# Reading an antibody interface one mutant at a time

A phenylalanine ring on a helix, right beside a glutamate, gives this binding site its character: grease and negative charge side by side. What should an antibody place against such a surface?

The target is a conserved domain protein from Acidobacteriaceae, and the sequence may be one domain of it. The binder is an antibody Fv, made of VH and VL. Structures and outcomes alike are computed, not measured: each change in binding reflects how a structure prediction model rates that variant's interface.

Target sequence: MAIRLMEAWALLLYFDCLMRFGNFEKLYAAVRSCPRRQSSHADLDALCRAMDLACVFYFKRVLCLQRSAATAVMFRRQGYAADLVIGVQLLPFYSHAWVECNGRVVNDRPYVRDKFQVLERC

Starting design: VH: QVQLVQSGAEVKKPGASVKVSCRASGYNIKYYALHWVRQAPGQGLEWMGWSLAAAGATNYTQKFQGRVTLTTDTSINTAYMELSRLRPDDTAVYYCARSIGFFNPFGGFDPWGQGTLVTVSS VL: QSVLTQPPSASGSPGQSVTISCTGTSNNIGGYDYVSWYQHHPGKAPKLMIYEVSKRASGVPDRFSGSKSGNTASLTVSGLQAEDEADYYCNSAAIGDTVVFGGGTKLTVL

Predicted structure:
């Protein structure tokens, strides 16, 4: 748990910096280039709980893109086939990001797939 | 510097087609909606449609549905507007313009291309 | 026939304020907060002045301001200068994921 919490928090900081000092394209490229490792050491629910706890202890509000990018990378580091998914609603405009693993939404409510039109996936 | 550069002026006969190019520099055309707006002599600005390459999405005003095709070649950061079955009242300056909103087609338009005069006459 | 209604012309003396109206319906200006204003000098591309009702575009002086009430958006130009003489167009997001423009207003500086 402590190692997972520290990893989750560090990833939140990393993507926070990419969003502040970079742009979406740099964030998206970082996620796209992250390889899936060949082994899994942790239960998926434990990873989600560690990320949730890291978000609670983060020193500022965690944005959905930041959280979802960090979650996708953390899952891949544990051997999961995780996708970062970007969706939108057009009028009024609203964007959202979540993570899918094995065709299932893992870090958000399942209805996000129905509410938002998917634009990008990596 | 974010910039849009359009192809040169065209003279066409009624019934022909025209394809105007719009090359983006300083940003990735894939992630921002590109709008097409025209101005006939002595008239105001008229919105034709938008495309968002990331989503594979296009939308057109009903007036141009079936005559206009918007495409994007992201490998060369260039968009195209093709208008078919030209009529003399299609004589206008045609502009491309980027929405400033990331993924959001309803941002303000900045920058605009320099415009492309299309003249349709017998 | 423009969907949004603007006065065809407006005028003011240097240093004065002028307000240009842009009237639509609940299907565009009234329903969404995506109103923009463009300055257009003949022979040039339009220039974004105001977006999202009231946000100034980069490099636009603060004497340009935007607002809306109900179905009517307004562009106010204070401290009028000779270079402000141009055509001004509003636009708005509209139902069906579309965009509509006003007919334009020729602003004359007297």
């Amino acid at each position: 748990m402590a190692i997972r919490l520290m990893e989750a928090w560090a990833l939140l900081l990393y993507f926070d910096c990419l969003m502040r000092f970079g742009n979406f394209e740099k964030l998206y490229a970082a996620v796209r280039s992250c390889p899936r490792r060949q082994s899994s050491h942790a239960d998926l629910d434990a990873l989600c709980r560690a990320m949730d706890l890291a978000c609670v202890f983060y020193f500022k509000r965690v944005l959905c893109l930041q959280r979802s990018a960090a979650t996708a990378v953390m899952f891949r580091r544990q051997g999961y086939a995780a996708d970062l998914v970007i969706g939108v609603q057009l009028l009024p405009f609203y964007s959202h990001a979540w993570v899918e693993c094995n065709g299932r939404v893992v870090n958000d409510r399942p209805y996000v797939r129905d509410k938002f039109q998917v634009l990008e996936r990596c | 510097q974010v910039q849009l550069v359009q192809s040169g002026a065209e003279v066409k006969k009624p019934g022909a087609s025209v394809k105007v190019s719009c090359r983006a520099s300083g940003y990735n055309i894939k992630y921002y909606a590109l709008h097409w707006v025209r101005q006939a002599p002595g008239q105001g600005l008229e919105w034709m449609g938008w495309s968002l390459a990331a989503a594979g999405a296009t939308n057109y005003t009903q007036k141009f549905q079936g005559r206009v095709t918007l495409t994007t070649d992201t490998s060369i950061n260039t968009a195209y507007m093709e208008l078919s079955r030209l009529r003399p009242d299609d004589t206008a300056v045609y502009y491309c313009a980027r929405s400033i909103g990331f993924f959001n087609p309803f941002g303000g338009f900045d920058p605009w291309g320099q415009g492309t005069l299309v003249t349709v006459s017998s | 026939q423009s969907v949004l209604t603007q006065p065809p012309s407006a005028s003011g003396s240097p240093g004065q304020s002028v307000t240009i109206s842009c009237t639509g319906t609940s299907n565009n200006i009234g329903g969404y907060d995506y109103v923009s204003w463009y300055q257009h000098h003949p022979g040039k591309a339009p220039k974004l002045m105001i977006y999202e009702v009231s946000k100034r575009a980069s490099g636009v002086p603060d004497r340009f301001s935007g607002s809306k009430s109900g179905n009517t958006a307004s562009l106010t130009v204070s401290g009028l200068q000779a270079e402000d003489e141009a055509d001004y167009y509003c636009n708005s997001a509209a139902i069906g994921d579309t965009v509509v423009f006003g007919g334009g207003t020729k602003l004359t500086v007297l």

Numbering is sequential along each chain, not an antibody scheme. The ring is target Phe24 and its neighbor is Glu25. Nearby lie Tyr28 and Arg32, a second acid, Glu120, and a greasy stretch that includes Leu90, Leu91, Phe93 and Leu119. In the starting model, VH covers most of this surface, while VL reaches Leu90 through Phe93. This is the first working design.

## VH p.Asn28Leu + p.Tyr31Glu + p.Phe102Tyr

Problem: In CDR-H1, Asn28 hydrogen-bonds to target Glu25, and Tyr31 lies against Phe24, Glu25 and Glu120. In CDR-H3, Phe102 touches Phe24. What happens when all three change?

Solution: Predicted affinity decreases sharply, and the working design stays. The model finds no reliable placement for this mutant, so there are no new contacts to read. Glu31 would bring negative charge towards two target acids, a likely handicap, but three mutations arrive together and the blame cannot be divided.

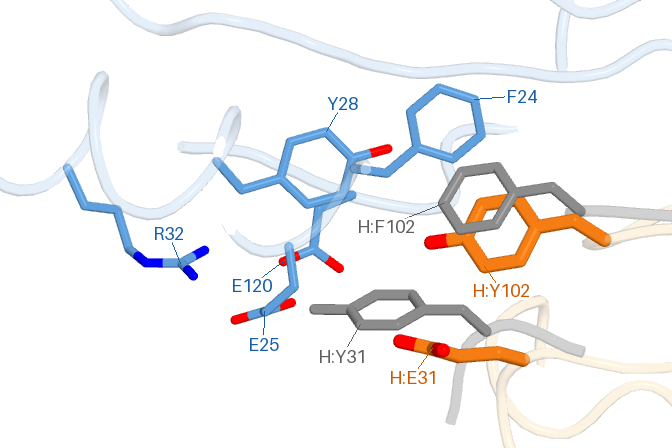
VH p.Tyr31Glu and p.Phe102Tyr near target Phe24, Glu25 and Glu120, with old side chains gray, new ones orange and target residues blue. Here and below, any dashes link polar atoms that lie close in one sampled model; the discussion ignores those that don't recur across predictions.

## VH p.Ala55Trp + VL p.Tyr34Met

Problem: VH Ala55, in CDR-H2, rests on target Leu119. VL Tyr34, in CDR-L1, touches Leu91 and Pro92 and hydrogen-bonds to the backbone of Phe93. Can a large ring replace the first and a flexible thioether the second?

Solution: The mutant is rejected, as predicted affinity decreases by a large margin. Its pose is too uncertain to show what the new residues do. Methionine has no hydroxyl and cannot replace tyrosine's hydrogen bond, which may contribute, though the tryptophan could equally be at fault.

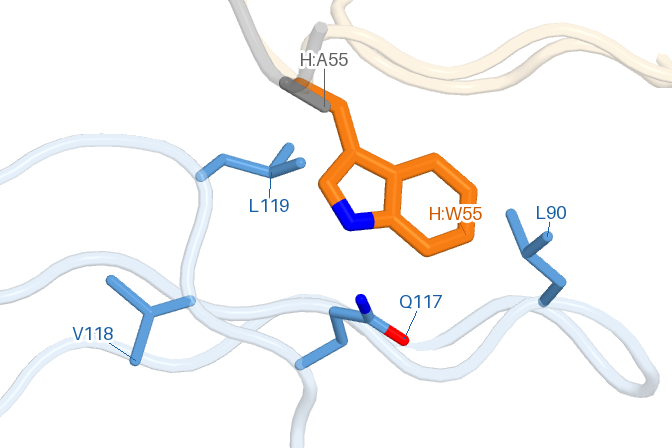
VH p.Ala55Trp near target Leu90, Gln117, Val118 and Leu119.

## VL p.Ala93Phe

Problem: Ala93, in CDR-L3, only grazes target Leu91. Does a big aromatic side chain suit this spot?

Solution: Here too predicted affinity decreases greatly, and the working design is kept. No trustworthy pose emerges. Phenylalanine is much bulkier than alanine, so crowding is a plausible cause, but the model gives no contacts to confirm it.

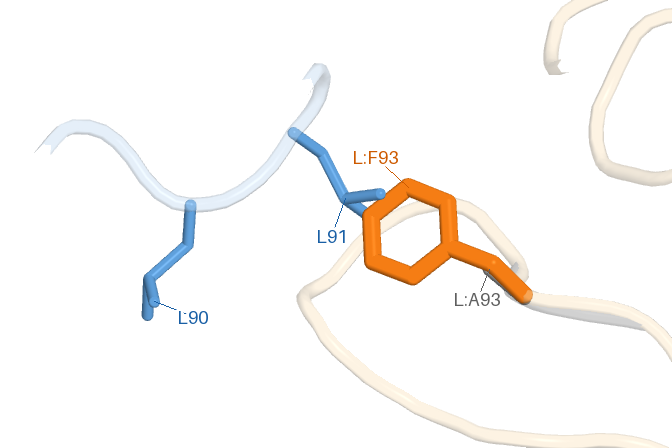
VL p.Ala93Phe laid onto the earlier design's pose, near target Leu90 and Leu91.

## VH p.Phe102Tyr

Problem: This mutation now stands alone. Phe102 touches target Phe24, beside Glu25. What does one added hydroxyl do?

Solution: Predicted affinity increases strongly, and the mutant becomes the working design. Tyr102 keeps Phe24, also touches Glu25 and hydrogen-bonds to it, while VH Asn28 loses its own hydrogen bond to that acid. Tyrosine probably suits the site because it offers both an aromatic ring and a polar group. This mutation alone therefore does not account for the failure of the earlier triple mutant.

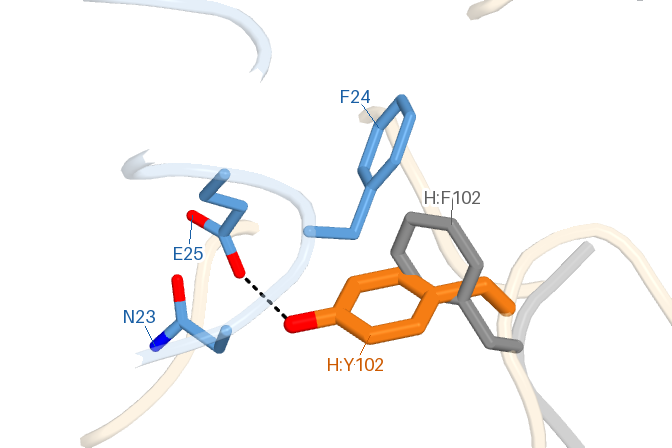
VH p.Phe102Tyr near target Asn23, Phe24 and Glu25.

## VH p.Asn28His + p.Ala54Phe + p.Phe106Ile

Problem: Asn28 now just brushes target Glu25. Ala54, in CDR-H2, sits against Glu120, and Phe106, in CDR-H3, covers Leu90 and Leu91. How does the interface take a new ring at 28, another at 54 and the loss of one at 106?

Solution: With a large drop in predicted affinity, this mutant is set aside. The model cannot settle on a pose. Isoleucine is greasy but not aromatic, so it may be a poor stand-in for Phe106. The other two mutations remain possible culprits.

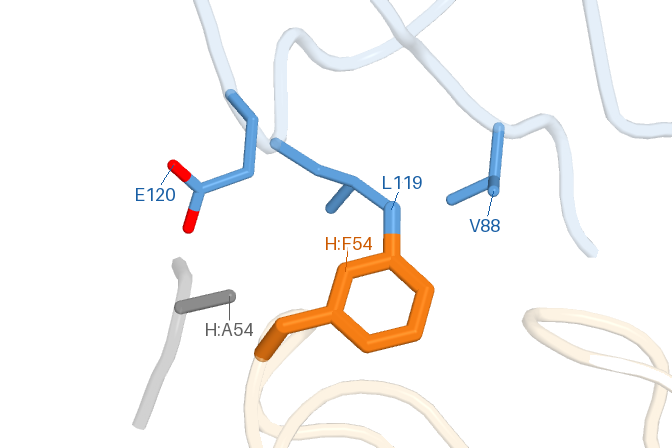
VH p.Ala54Phe near target Val88, Leu119 and Glu120.

## VH p.Leu52Arg + VL p.Tyr32Phe + VL p.Asp97Asn

Problem: VH Leu52, in CDR-H2, rests on target Leu119. VL Tyr32, in CDR-L1, meets Leu91, and VL Asp97, in CDR-L3, meets Leu90. What follows from adding a charge, removing a hydroxyl and neutralizing an acid?

Solution: Predicted affinity holds about level, so the working design is unchanged. All three new residues keep their predecessors' contacts. Elsewhere in VH, Ala54 gains Leu119, Tyr31 loses Glu120, and Tyr102 loses its hydrogen bond to Glu25. Gains and losses may cancel, but the separate effects stay hidden.

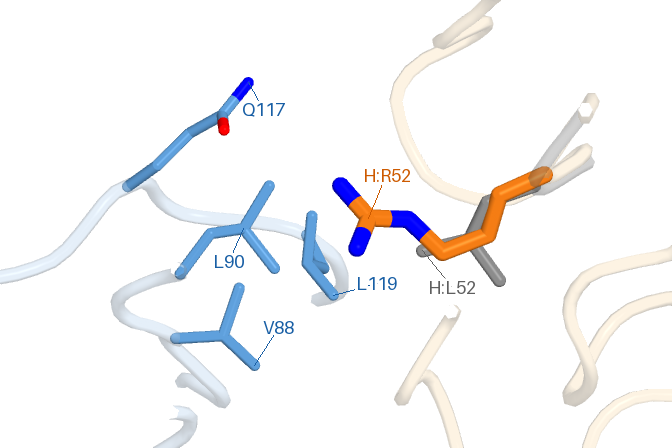
VH p.Leu52Arg near target Val88, Leu90, Gln117 and Leu119.

## VH p.Tyr31Trp + p.Ala54Lys + p.Ala57Val

Problem: Tyr31 touches target Phe24, Glu25 and Glu120, and Ala54 touches Glu120. Ala57, also in CDR-H2, has no steady contact. What do a larger aromatic, a positive charge and a slightly larger greasy residue bring?

Solution: Predicted affinity increases plainly, and all three mutations are carried forward. Trp31 keeps the old contacts and adds Tyr28. Lys54 still meets Glu120, and Val57 lightly touches Gln117 and Leu119, although VH Lys30 loses its salt bridge with Glu120. The wider aromatic surface of Trp31 is a likely benefit, but the three contributions are not separated.

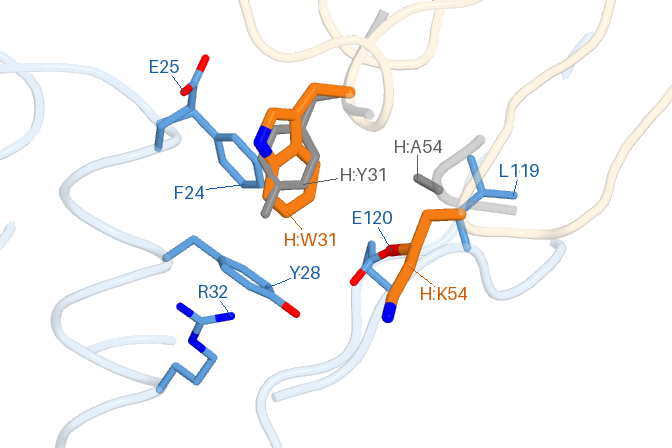
VH p.Tyr31Trp and p.Ala54Lys near target Phe24, Glu25, Tyr28, Arg32, Leu119 and Glu120.

## VH p.Phe109Leu + VL p.Asp97Asn

Problem: VH Phe109, in CDR-H3, has no steady target contact. VL Asp97 rests against target Leu90. Does changing this pair matter?

Solution: It does in the model: predicted affinity increases again, and the mutant becomes the working design. Leu109 still has no steady contact, and Asn97 still meets Leu90. Lys30 regains its salt bridge with Glu120. Lys54 leaves Glu120, touches Leu119 and hydrogen-bonds to the backbone of Val118, while Ala55 loses Leu119. An uncharged amide may sit more easily than an acid beside leucine, but neither mutation is tested alone here.

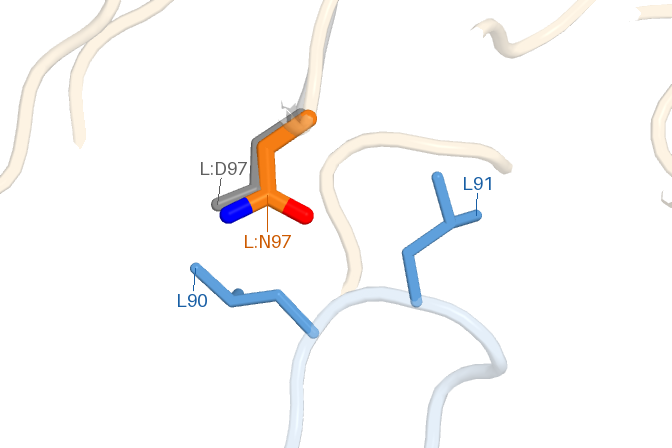
VL p.Asp97Asn near target Leu90 and Leu91.

## VH p.Leu52Phe + p.Phe103Val

Problem: Leu52 rests on target Leu119. Phe103, in CDR-H3, spans Phe24, Ile86, Phe93, Leu119 and Glu120. What if the ring moves, in effect, from 103 to 52?

Solution: Predicted affinity decreases severely, and the working design stands. Phe52 still meets Leu119, but Val103 retains only Phe93 and Leu119. Trp31 loses Phe24, and Lys30 loses its salt bridge with Glu120. Lys54 now forms one with Glu120 and hydrogen-bonds to the backbone of Leu119, while Ala55 uses its own backbone to hydrogen-bond to Gln117. Valine is probably too small to cover what Phe103 covers, though Phe52 may share the blame.

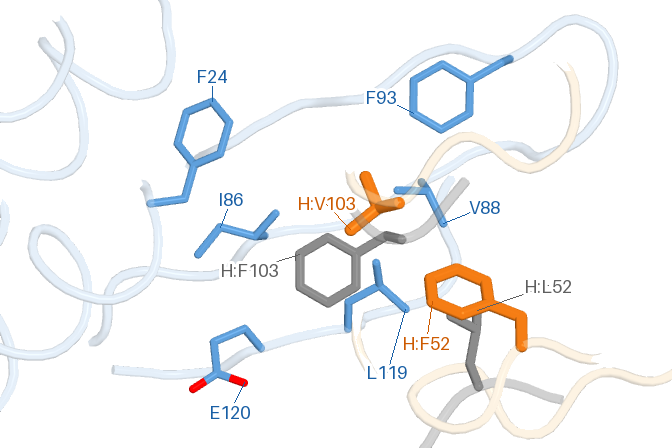
VH p.Phe103Val and p.Leu52Phe near target Phe24, Ile86, Val88, Phe93, Leu119 and Glu120.

## VH p.Trp31Tyr + p.Lys54Ala + p.Tyr102Phe

Problem: Trp31 touches target Phe24, Glu25, Tyr28 and Glu120. Lys54 touches Leu119 and hydrogen-bonds to the backbone of Val118, and Tyr102 touches Phe24 and Glu25. What if all three return to their starting residues?

Solution: The model predicts a large loss of affinity, so none is adopted. Tyr31 keeps only Glu25 and Glu120, Ala54 grazes Leu119 and Glu120, and Phe102 keeps only Phe24. Ala55 gains Leu119, but Val57 loses both Gln117 and Leu119. Reduced aromatic and polar contact is a reasonable explanation, shared among three mutations.

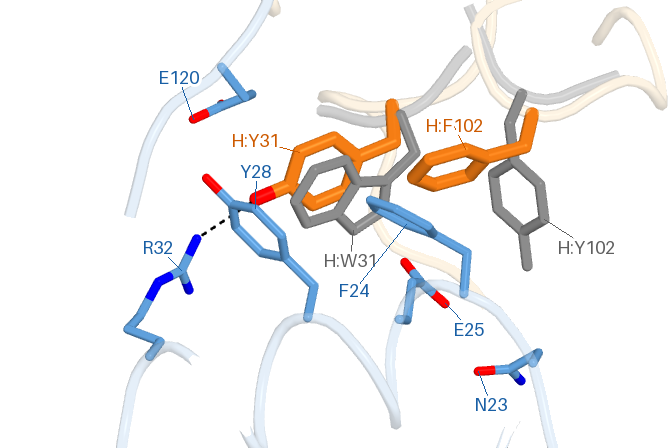
VH p.Trp31Tyr and p.Tyr102Phe near target Asn23, Phe24, Glu25, Tyr28, Arg32 and Glu120.

## VL p.Tyr32Pro

Problem: Tyr32 rests against target Leu91. Can a compact, rigid proline do its job?

Solution: Predicted affinity decreases clearly, and the mutation is not kept. Pro32 meets Leu91 and also Pro92. Yet in VH, Lys54 loses Leu119 and its hydrogen bond to the backbone of Val118, and Val57 loses Gln117. Losing the aromatic ring may matter, but the contacts do not show how the change reaches VH.

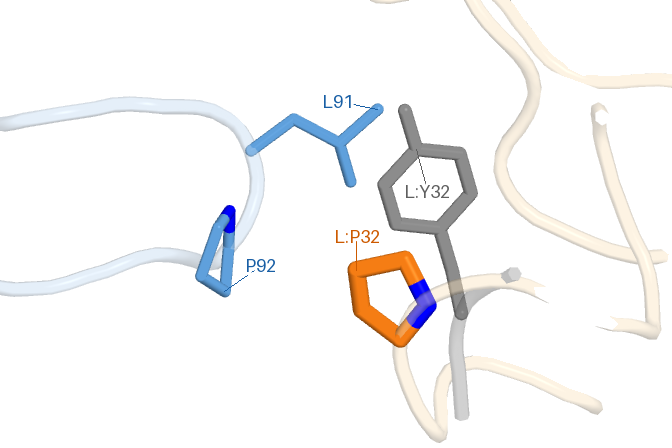
VL p.Tyr32Pro near target Leu91 and Pro92.

## VH p.Trp31Asn

Problem: Trp31 spans target Phe24, Glu25, Tyr28 and Glu120. What does a small polar amide do there?

Solution: The mutant is dropped after a steep decrease in predicted affinity, with no dependable pose left to inspect. Asparagine has no aromatic ring and far less surface, so it probably cannot cover the same ground.

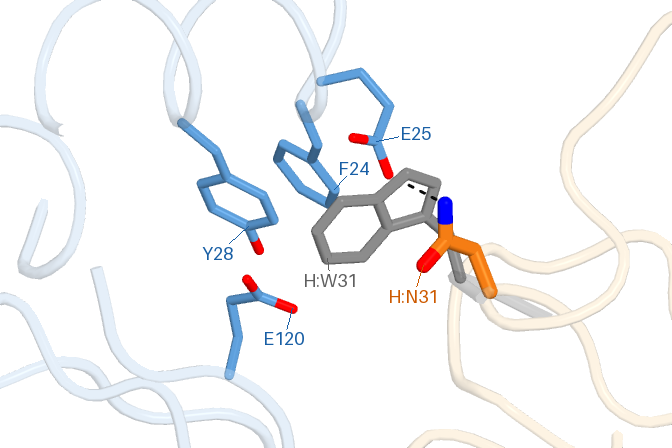
VH p.Trp31Asn near target Phe24, Glu25, Tyr28 and Glu120.

## VH p.Trp31Tyr + p.Tyr102Phe + VL p.Asn97Asp

Problem: Trp31 and Tyr102 both touch target Phe24 and Glu25, and VL Asn97 rests on Leu90. How do these three reversals fare while Lys54 remains?

Solution: Predicted affinity decreases drastically, and the working design remains. The new contacts cannot be read with any confidence. Phe102 lacks the hydroxyl that tyrosine can offer Glu25, which may contribute, but the trial does not isolate it.

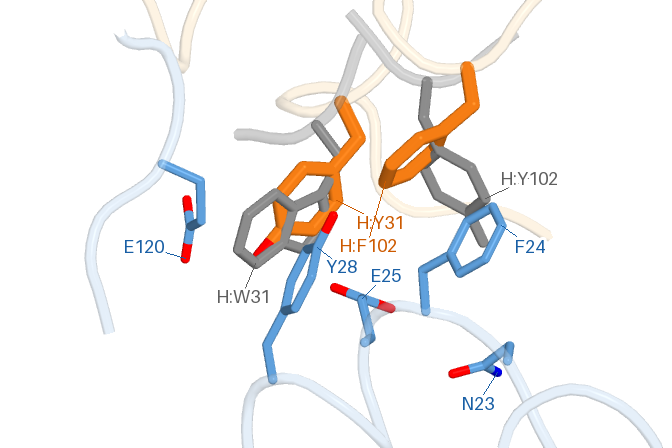
VH p.Trp31Tyr and p.Tyr102Phe near target Asn23, Phe24, Glu25, Tyr28 and Glu120.

## VH p.Phe106Leu

Problem: Phe106 covers target Leu90 and Leu91. Is a greasy side chain enough, or does the ring matter?

Solution: Predicted affinity decreases heavily, so Phe106 stays. Again the model offers no firm pose. Leucine is hydrophobic but lacks a ring, which suggests that aromatic surface matters here.

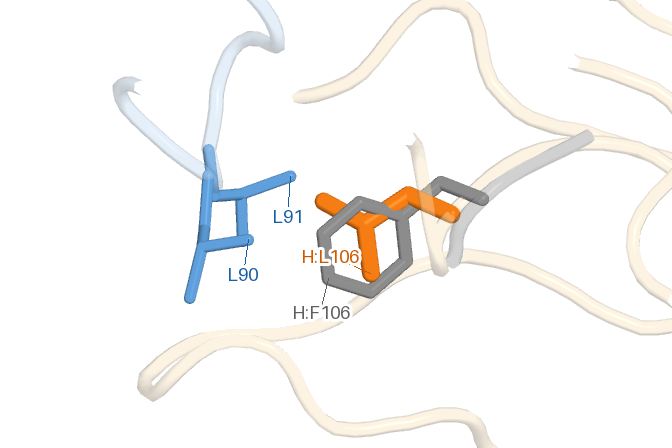
VH p.Phe106Leu laid onto the earlier design's pose, near target Leu90 and Leu91.

## The final design

The overall best is the mutant that introduced VH p.Phe109Leu and VL p.Asp97Asn, on top of VH p.Tyr31Trp, p.Ala54Lys, p.Ala57Val and p.Phe102Tyr. Its predicted affinity is far above the starting design's.

Final design: VH: QVQLVQSGAEVKKPGASVKVSCRASGYNIKWYALHWVRQAPGQGLEWMGWSLAKAGVTNYTQKFQGRVTLTTDTSINTAYMELSRLRPDDTAVYYCARSIGYFNPFGGLDPWGQGTLVTVSS VL: QSVLTQPPSASGSPGQSVTISCTGTSNNIGGYDYVSWYQHHPGKAPKLMIYEVSKRASGVPDRFSGSKSGNTASLTVSGLQAEDEADYYCNSAAIGNTVVFGGGTKLTVL

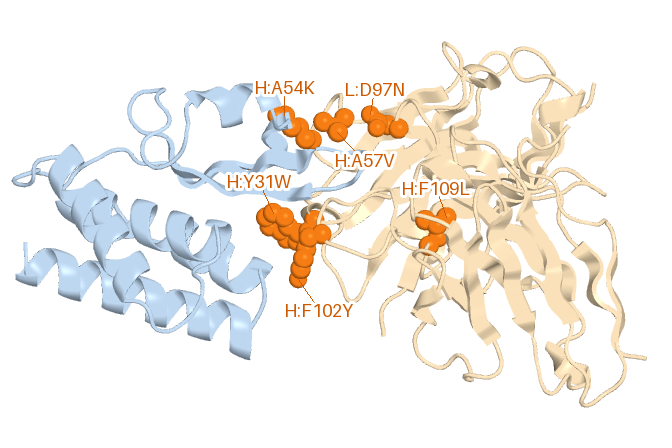
The whole final complex, with the target pale blue, the binder pale orange and the side chains that differ from the start as orange spheres.

## What this target wants from a binder

Beside target Phe24 and Glu25, the predictions favor tyrosine at VH 102, the clearest single gain. At VH 31 they favor a broad aromatic: tryptophan arrives in a better mutant, and asparagine alone is costly. Acid there is best avoided, though glutamate was tried only in company.

Against Leu90 and Leu91, keep phenylalanine at VH 106; leucine alone fails, and isoleucine fails in a group. Phe103 spans much of the greasy surface, and the one mutant that shrinks it does badly, with a second mutation present. On VL, an aromatic at 32 looks safer than proline, Tyr34 is worth keeping, and bulk at 93 is best avoided.

Near Glu120 and Leu119, lysine at VH 54 fits the better designs, as does asparagine at VL 97 beside Leu90, but neither is proven alone. Whether any of these designs really binds is unknown.